# Nanobody design against a Xanthobacter phage tail assembly protein

The nanobody covers a two-part surface on its target, a phage tail assembly protein from Xanthobacter. Strands present aromatic and aliphatic side chains, a histidine and an arginine to CDR1 and CDR3, while a neighbouring helical stretch faces CDR2 and part of the framework. All structures and binding effects described here are computed, not measured.

Target sequence: MASTTITLDEPVLGHGGEIRTLTVREPKGHEFFEFGEPFSHARNPDGTIYSIEIDGVLKKYVAACVENAGEPELMRLCLADAMAVKDAVLGFFTGARLKNSAKSATS

Starting nanobody: QVQLVESGGGLVQAGGSLRLSCAASGSDISNLSMGWYRQAPGKQRELVAAIIGGTVIGYADSVKGRFTLSRDNAKNTVYLQMNSLKPEDTAVYYCNVLGMDDYWGQGTQVTVSS

The predicted pose of the binder on its target:
């Protein structure tokens, strides 16, 4: 199971002391079946495109996939570190889509 | 209506480099998740590089280390720098917003000779 380590710009205080890094693991297949897609795009009537980030879904992945911190610690992250956690989760979805696309192209 | 125009393809020898451009009009793409795709004759379209949100870039294993996706928001344009090209990279290349399969531009042909 793949994981990403994030070094925090501003460490946070956890139950067992100061947390300086977060470990974010790849979401599991059963989590995808339960939580669904963390983002989508839609088209306005005038043809312009906008992004819909499904914050409730992304929040579920963050809670499930950050292995060494819970919600109290995550709620105290600075903006840059919170964005890094979100990006780490979304990066795994990019990787999975790339792998699946490569399999289809070879068939 | 959004239009995506790919350019920068051509004929190049193996080991060579090309830079593809994807110019968007009719919608601001600066905050959208964008991808580069390719389609070889007789094959399905394959996602090879993607940016999700503003900061996360991913690559297919077949191109990782050789291709680089970048974005110029002032020009409403996404780029694909392709280095160390191989004959297997020969395809028509397209850009699009991730998950929006109802529109594709004409693409730009990349041909890599052995």
């Amino acid at each position: 199971m793949a994981s990403t380590t994030i070094t925090l710009d501003e460490p946070v205080l956890g139950h067992g002391g100061e947390i300086r890094t977060l470990t974010v693991r790849e979401p599991k297949g059963h989590e995808f079946f339960e939580f669904g897609e963390p983002f989508s795009h839609a088209r306005n009537p005038d043809g312009t495109i906008y992004s819909i980030e499904i914050d409730g879904v992304l929040k579920k992945y963050v809670a499930a996939c950050v292995e060494n911190a819970g919600e109290p610690e995550l709620m105290r992250l600075c903006l840059a570190d919170a964005m890094a956690v979100k990006d780490a989760v979304l990066g795994f979805f990019t990787g999975a889509r790339l792998k699946n696309s490569a399999k289809s192209a070879t068939s | 209506q959004v239009q995506l125009v790919e350019s920068g393809g051509g004929l190049v020898q193996a080991g060579g480099s090309l830079r593809l451009s994807c110019a968007a009009s009719g919608s601001d793409i600066s905050n959208l998740s964008m991808g580069w795709y390719r389609q070889a004759p007789g094959k399905q379209r394959e996602l090879v590089a993607a940016i999700i949100g503003g900061t996360v870039i991913g690559y297919a294993d077949s191109v990782k280390g050789r291709f680089t996706l970048s974005r110029d928001n002032a020009k409403n344009t996404v780029y694909l720098q392709m280095n160390s090209l191989k004959p297997e990279d020969t395809a028509v290349y397209y850009c699009n917003v991730l998950g929006m399969d109802d529109y594709w531009g004409q693409g730009t042909q990349v041909t890599v000779s052995s």

Numbering runs sequentially along each chain, not by an antibody scheme. Every edit is in the binder, and each mutant is built on and compared with the incumbent, the best design so far.

## 1. p.Tyr59Phe

Tyr59 in CDR2 only grazes target Leu98. Without its hydroxyl, the mutant is expected to bind about as well as the start, which remains the incumbent. Phe59 keeps the same marginal contact, suggesting that the hydroxyl matters little, although binder Thr55 loses its hydrogen bond to target Asp87.

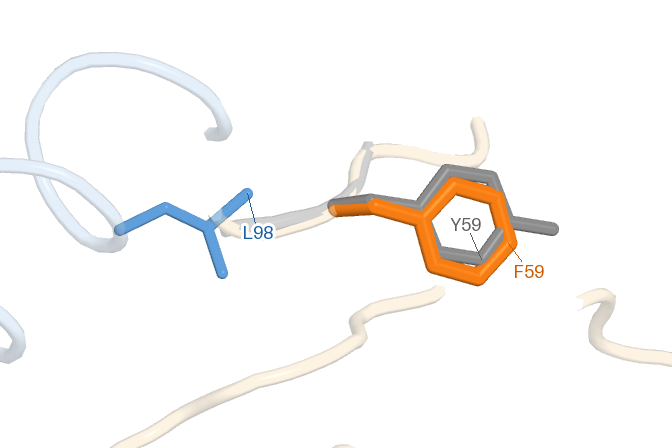
The p.Tyr59Phe edit, with the old side chain in gray, the new one in orange and target Leu98 in blue. In every panel, a dashed line is a polar contact in that particular model; some don't hold up in repeat predictions, and the text doesn't count them.

## 2. p.Leu32Asp

Leu32 in CDR1 rests against target His41, Ile49, Tyr50 and Ser51 on the strands. Aspartate here is expected to make a weaker binder and is dropped. The complex cannot be modelled reliably, but burying a charge where leucine lay is probably costly.

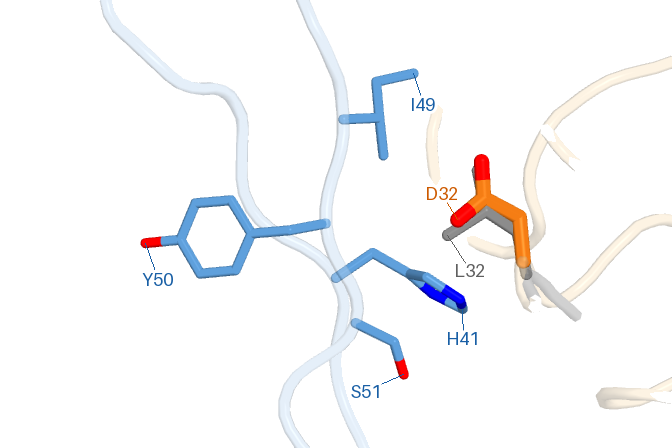
The p.Leu32Asp mutant laid onto the incumbent's pose, beside target His41, Ile49, Tyr50 and Ser51.

## 3. p.Ser33Ala

Ser33 in CDR1 contacts target Phe39 and hydrogen-bonds through its backbone to target His41. The mutant is expected to be a stronger binder and becomes the incumbent. Ala33 keeps both interactions, so the contacts do not explain the gain. A nonpolar side chain may simply sit more easily beside the phenyl ring.

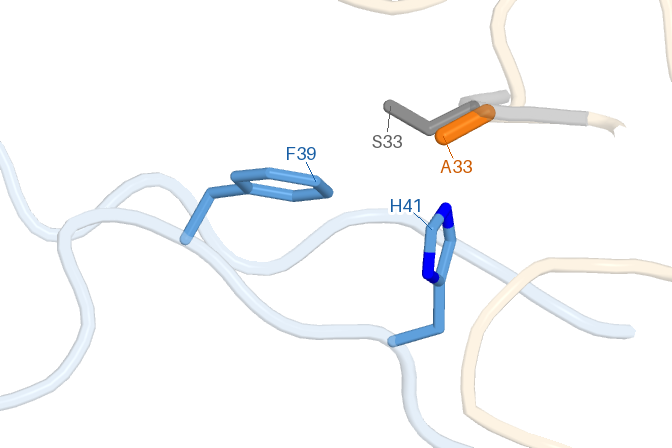
The p.Ser33Ala edit with target Phe39 and His41.

## 4. p.Asn31Arg

Asn31 in CDR1 lightly brushes target Ser51. A weaker binder is expected, and asparagine stays. No dependable pose emerges, leaving it unclear why the long, charged side chain is unfavorable in this background.

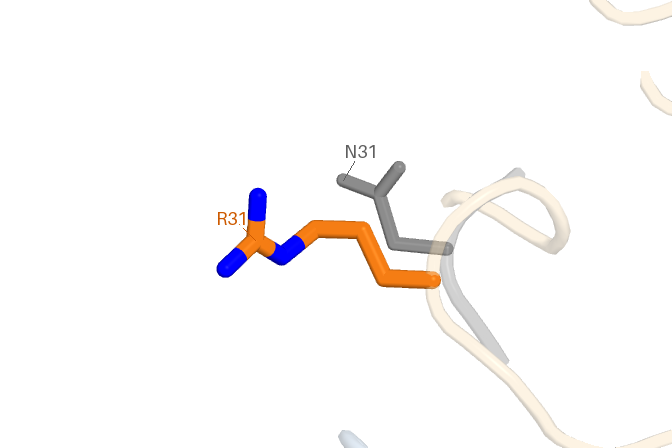
The p.Asn31Arg edit, with no target residue near enough to draw.

## 5. p.Ile52Leu

Ile52 in CDR2 lies between strand and helix, against target Phe39, Leu90 and Thr94. Predicted binding is essentially unchanged, and the incumbent stands. Leu52 still meets target Phe39 and Leu90, though not Thr94, so this hydrophobic patch seems to accept either isomer.

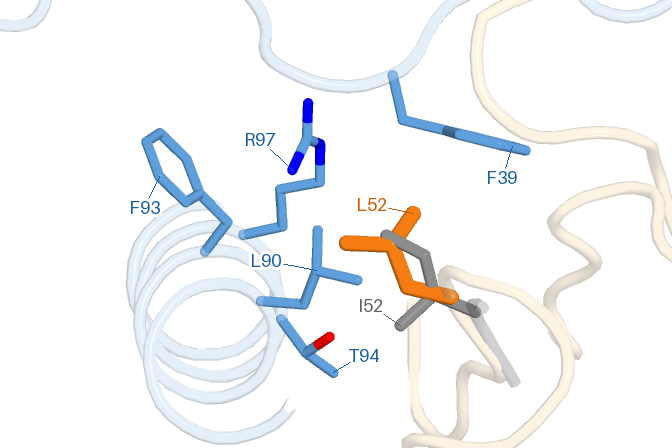
The p.Ile52Leu edit among target Phe39, Leu90, Phe93, Thr94 and Arg97.

## 6. p.Leu32Ile/p.Val56Asn/p.Tyr59Asn

Leu32 sits on target His41, Ile49 and Tyr50, while in CDR2 Val56 meets target Asp87 and Tyr59 grazes target Leu98. This combination is expected to be a weaker binder and is set aside. Its placement on the target is uncertain. Altered branching at 32 or the polar amides in CDR2 could be responsible, but their effects cannot be separated.

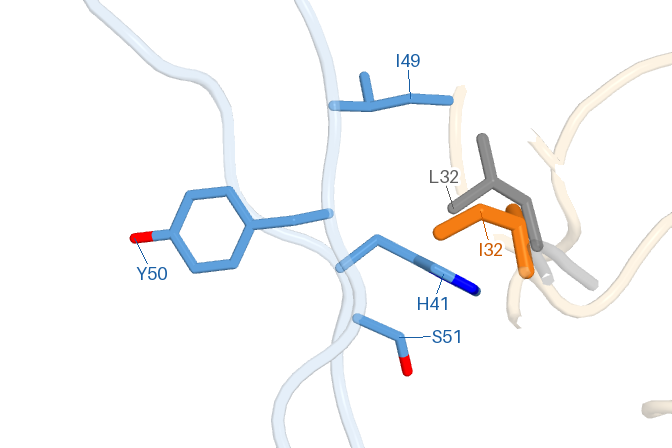
The p.Leu32Ile edit with target His41, Ile49, Tyr50 and Ser51.

## 7. p.Gly99Asp

Gly99 in CDR3 has no consistent contact with the target. With aspartate, the design is expected to be a stronger binder, and the edit is carried forward. Asp99 lies against Arg97 on the target helix and forms a salt bridge with it. This charge pairing, impossible for glycine, is the likely source of the gain.

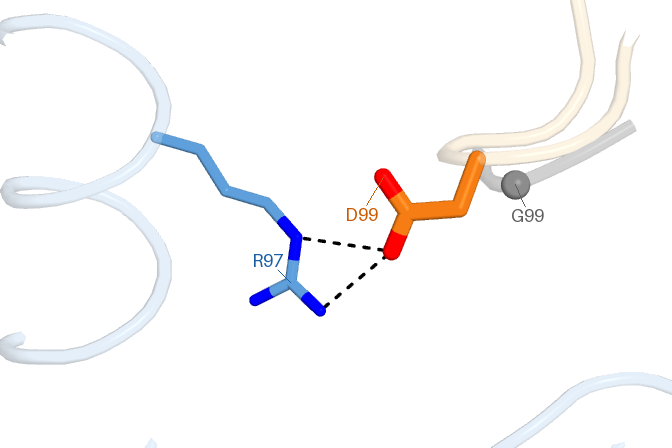
The p.Gly99Asp edit with target Arg97.

## 8. p.Asp28Gly

Asp28 in CDR1 makes only glancing contact with target Ile49. The mutant is expected to be a far weaker binder and is discarded. It has no reliable pose, and so small a contact cannot explain the loss. Glycine may loosen the loop that positions binder Ser27 and Leu32.

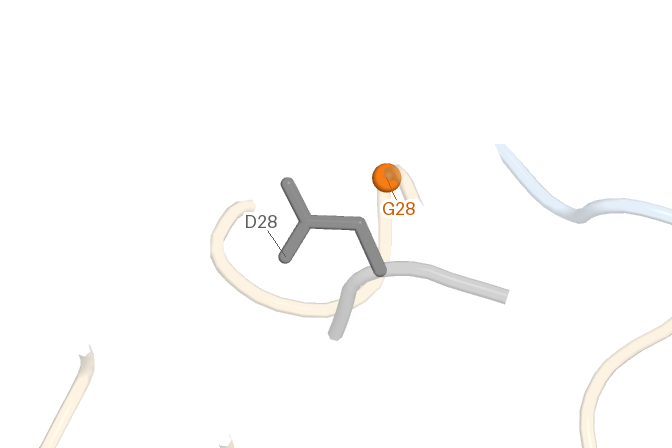
The p.Asp28Gly mutant laid onto the incumbent's pose, with no target residue near enough to draw.

## 9. p.Ala33Met

Ala33 touches target Phe39, with its backbone bonded to target His41. Methionine is expected to make neither a stronger nor a weaker binder, so alanine stays. Met33 keeps those interactions and also leans on target His41. Elsewhere, binder Asn31 gains a backbone hydrogen bond to target Ser51, and framework Glu46 loses contact with target Ala102. The site apparently has room for a longer side chain without rewarding it.

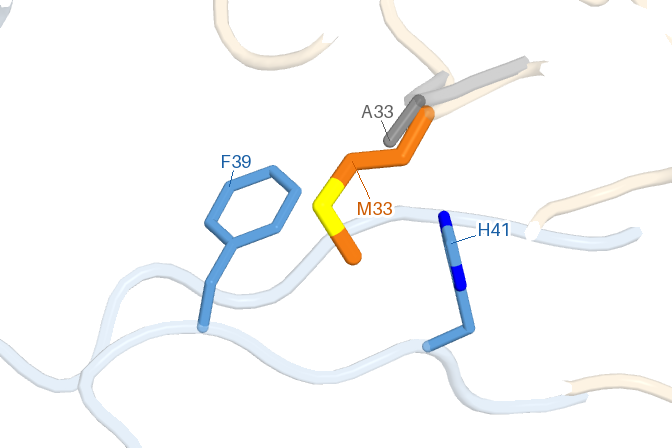
The p.Ala33Met edit with target Phe39 and His41.

## 10. p.Gly53Ser

Gly53 in CDR2 makes no lasting target contact. A stronger binder is expected from this edit, which joins the incumbent. Ser53 only just reaches target Asp87 and Leu90, and binder Glu46 parts from target Ala102. These contacts hardly explain the gain, though serine may steady the loop by restricting its backbone.

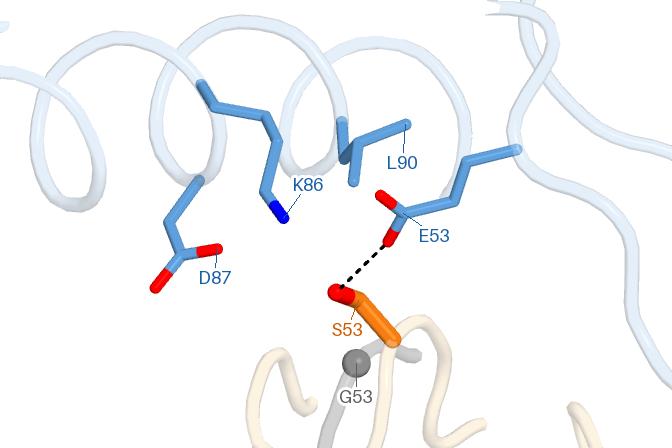
The p.Gly53Ser edit near target Glu53, Lys86, Asp87 and Leu90.

## 11. p.Ala50Val/p.Ile52Leu/p.Tyr59Met

In CDR2, Ala50 skims target Thr94, Ile52 contacts target Phe39, Leu90 and Thr94, and Tyr59 grazes target Leu98. The mutant is expected to be a stronger binder, and all three edits are kept.

Val50 now presses against target Thr94 and Leu98, Leu52 retains isoleucine's partners, and Met59 stays peripheral. Binder Thr55 gains a hydrogen bond to target Asp87 and binder Val97 gains contact with target Ile49, while binder Met100 leaves target His41. Fuller packing against the helix is a plausible cause, but no mutant tests Val50 alone.

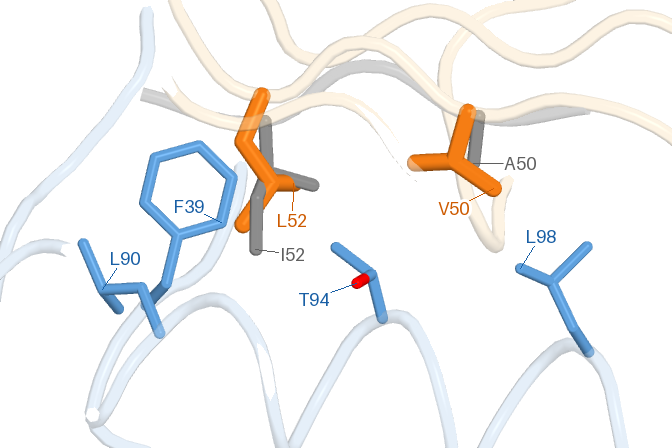
The p.Ala50Val/p.Ile52Leu edits with target Phe39, Leu90, Thr94 and Leu98.

## 12. p.Asn31Arg

In this incumbent, the backbone of Asn31 hydrogen-bonds to target Ser51. The mutant is expected to be a comparable binder and is not adopted. Arg31 preserves that bond, while binder Leu52 loses contact with target Leu90. The contrast with mutant 4 suggests that arginine's effect depends on the surrounding sequence.

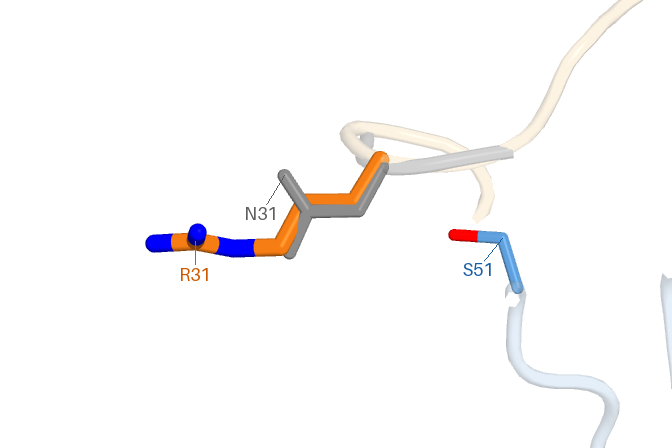
The p.Asn31Arg edit with target Ser51.

## 13. p.Ser27Arg/p.Leu98Tyr/p.Asp99Gly

Ser27 in CDR1 touches target Thr48 and hydrogen-bonds to the backbone of target Ile49. In CDR3, Leu98 bonds through its backbone to target His41 and lies against target Arg97, the salt-bridge partner of binder Asp99. A much weaker binder is expected, and the incumbent holds. The model gives no trustworthy pose. Removing the salt bridge probably contributes, given mutant 7, and the two bulkier residues may also crowd their sites.

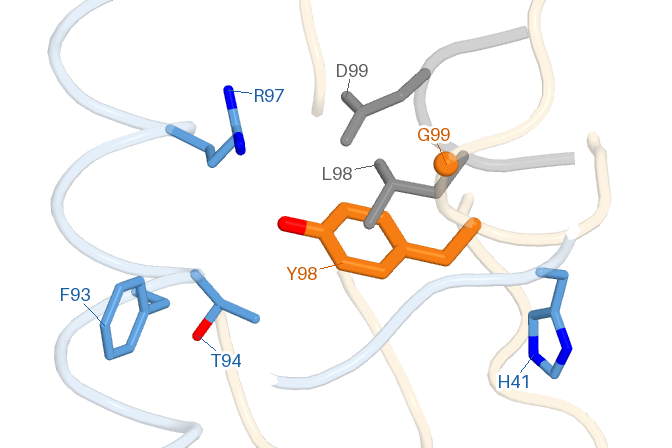
The p.Leu98Tyr/p.Asp99Gly edits with target His41, Phe93, Thr94 and Arg97.

## 14. p.Leu32Asn

Leu32 covers target His41, Ile49, Tyr50 and Ser51. With asparagine, the design is expected to be a far weaker binder, so leucine stays. Asn32 still meets target His41 and hydrogen-bonds to target Ser51, but gives up Ile49 and Tyr50. Hydrogen bonds also disappear from binder Thr55, Leu98 and Tyr103 to target Asp87, His41 and Arg43, respectively. A polar bond appears to be a poor substitute for hydrophobic packing here.

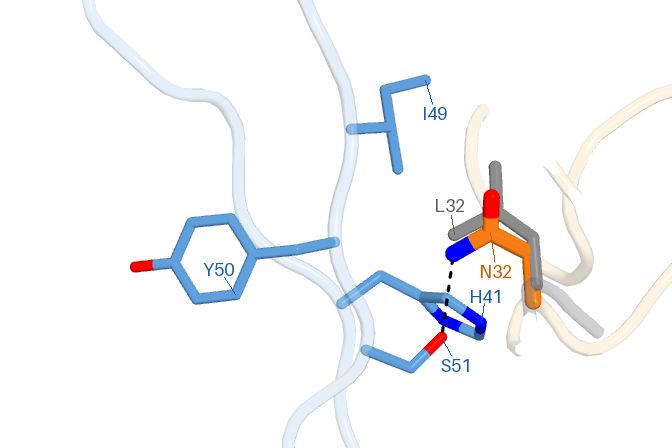
The p.Leu32Asn edit with target His41, Ile49, Tyr50 and Ser51.

## 15. p.Leu32Tyr/p.Leu98Ile/p.Tyr103Gly

Leu32 occupies the same strand patch, and binder Leu98 engages target His41 and Arg97. Tyr103 in CDR3 hydrogen-bonds to target Arg43 and rests on target Ile49. This mutant is expected to be a much weaker binder and is rejected. Its binding geometry is unresolved. Extra bulk at 32, altered branching at 98 and the missing ring at 103 could each contribute.

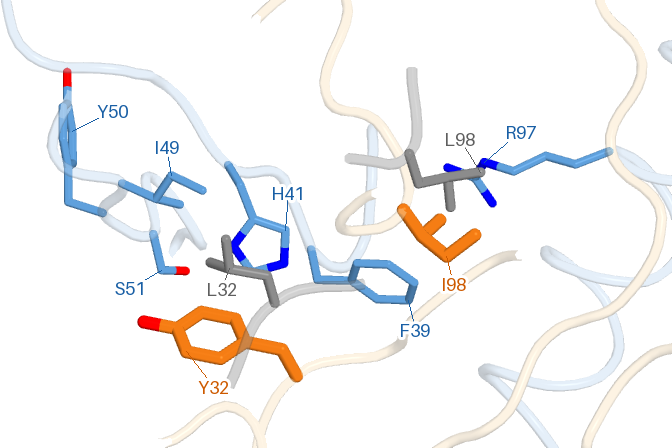
The p.Leu32Tyr/p.Leu98Ile edits with target Phe39, His41, Ile49, Tyr50, Ser51 and Arg97.

## 16. p.Asn31Arg/p.Gly54Arg/p.Asp102Glu

Asn31 bonds through its backbone to target Ser51, Gly54 in CDR2 has no stable target contact, and Asp102 in CDR3 forms a salt bridge with target Arg43. Together the edits are expected to yield a stronger binder, which becomes the incumbent.

Arg31 lies against target Tyr50 and pairs backbone to backbone with target Ser51. Arg54 finds no steady partner, and Glu102 keeps the salt bridge. The backbone hydrogen bond of binder Ala33 moves from target His41 to Ser51, and binder Met100 regains target His41. Binder Ser27 and Leu32 lose their packing with target Thr48 and Ser51, respectively. CDR1 may be seated more favorably on the strands, but no single edit can take the credit.

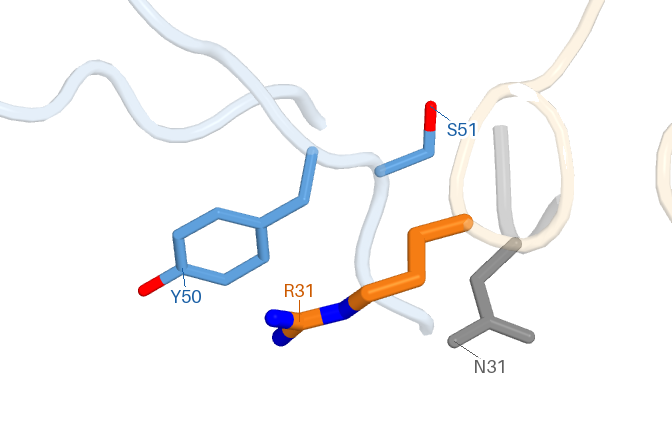
The p.Asn31Arg edit with target Tyr50 and Ser51.

## The resulting design

Mutant 16 is the best overall. It is expected to be a far stronger binder than the start, and its interface is modelled with confidence. It carries p.Asn31Arg/p.Ser33Ala/p.Ala50Val/p.Ile52Leu/p.Gly53Ser/p.Gly54Arg/p.Tyr59Met/p.Gly99Asp/p.Asp102Glu.

Final sequence: QVQLVESGGGLVQAGGSLRLSCAASGSDISRLAMGWYRQAPGKQRELVAVILSRTVIGMADSVKGRFTLSRDNAKNTVYLQMNSLKPEDTAVYYCNVLDMDEYWGQGTQVTVSS

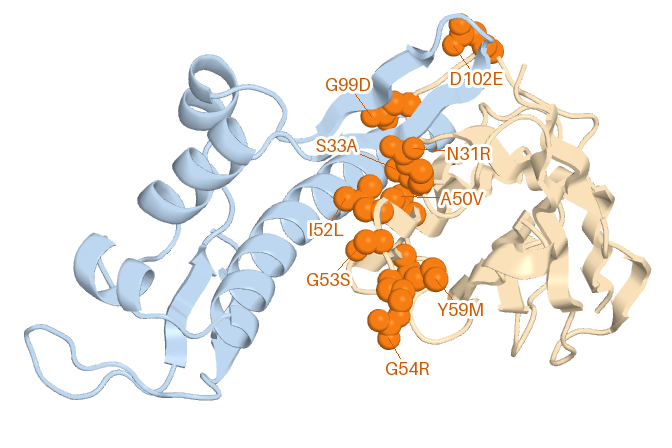
The final complex, with the target in pale blue, the binder in pale orange and side chains that differ from the start as orange spheres.

## What this target wants from a binder

On the strands, the predictions favor leucine at binder position 32, against target Ile49 and Tyr50, and alanine or methionine at 33. Backbone hydrogen bonds tie CDR1 and CDR3 to target Ser51 and His41. Toward the helix, they favor aliphatic residues at binder 50 and 52, covering target Phe39, Leu90, Thr94 and Leu98, and serine over glycine at binder 53. Acidic side chains at binder 99 and 102 complement target Arg97 and Arg43. Binder position 59 appears tolerant of nonpolar replacements, whereas arginine at 31 depends on context.

The predictions argue against aspartate or asparagine at binder 32, and against glycine at 28 despite that position's slight contact. Replacing binder Ser27, Val56, Leu98 or Tyr103 also calls for caution, although that evidence comes only from combined edits.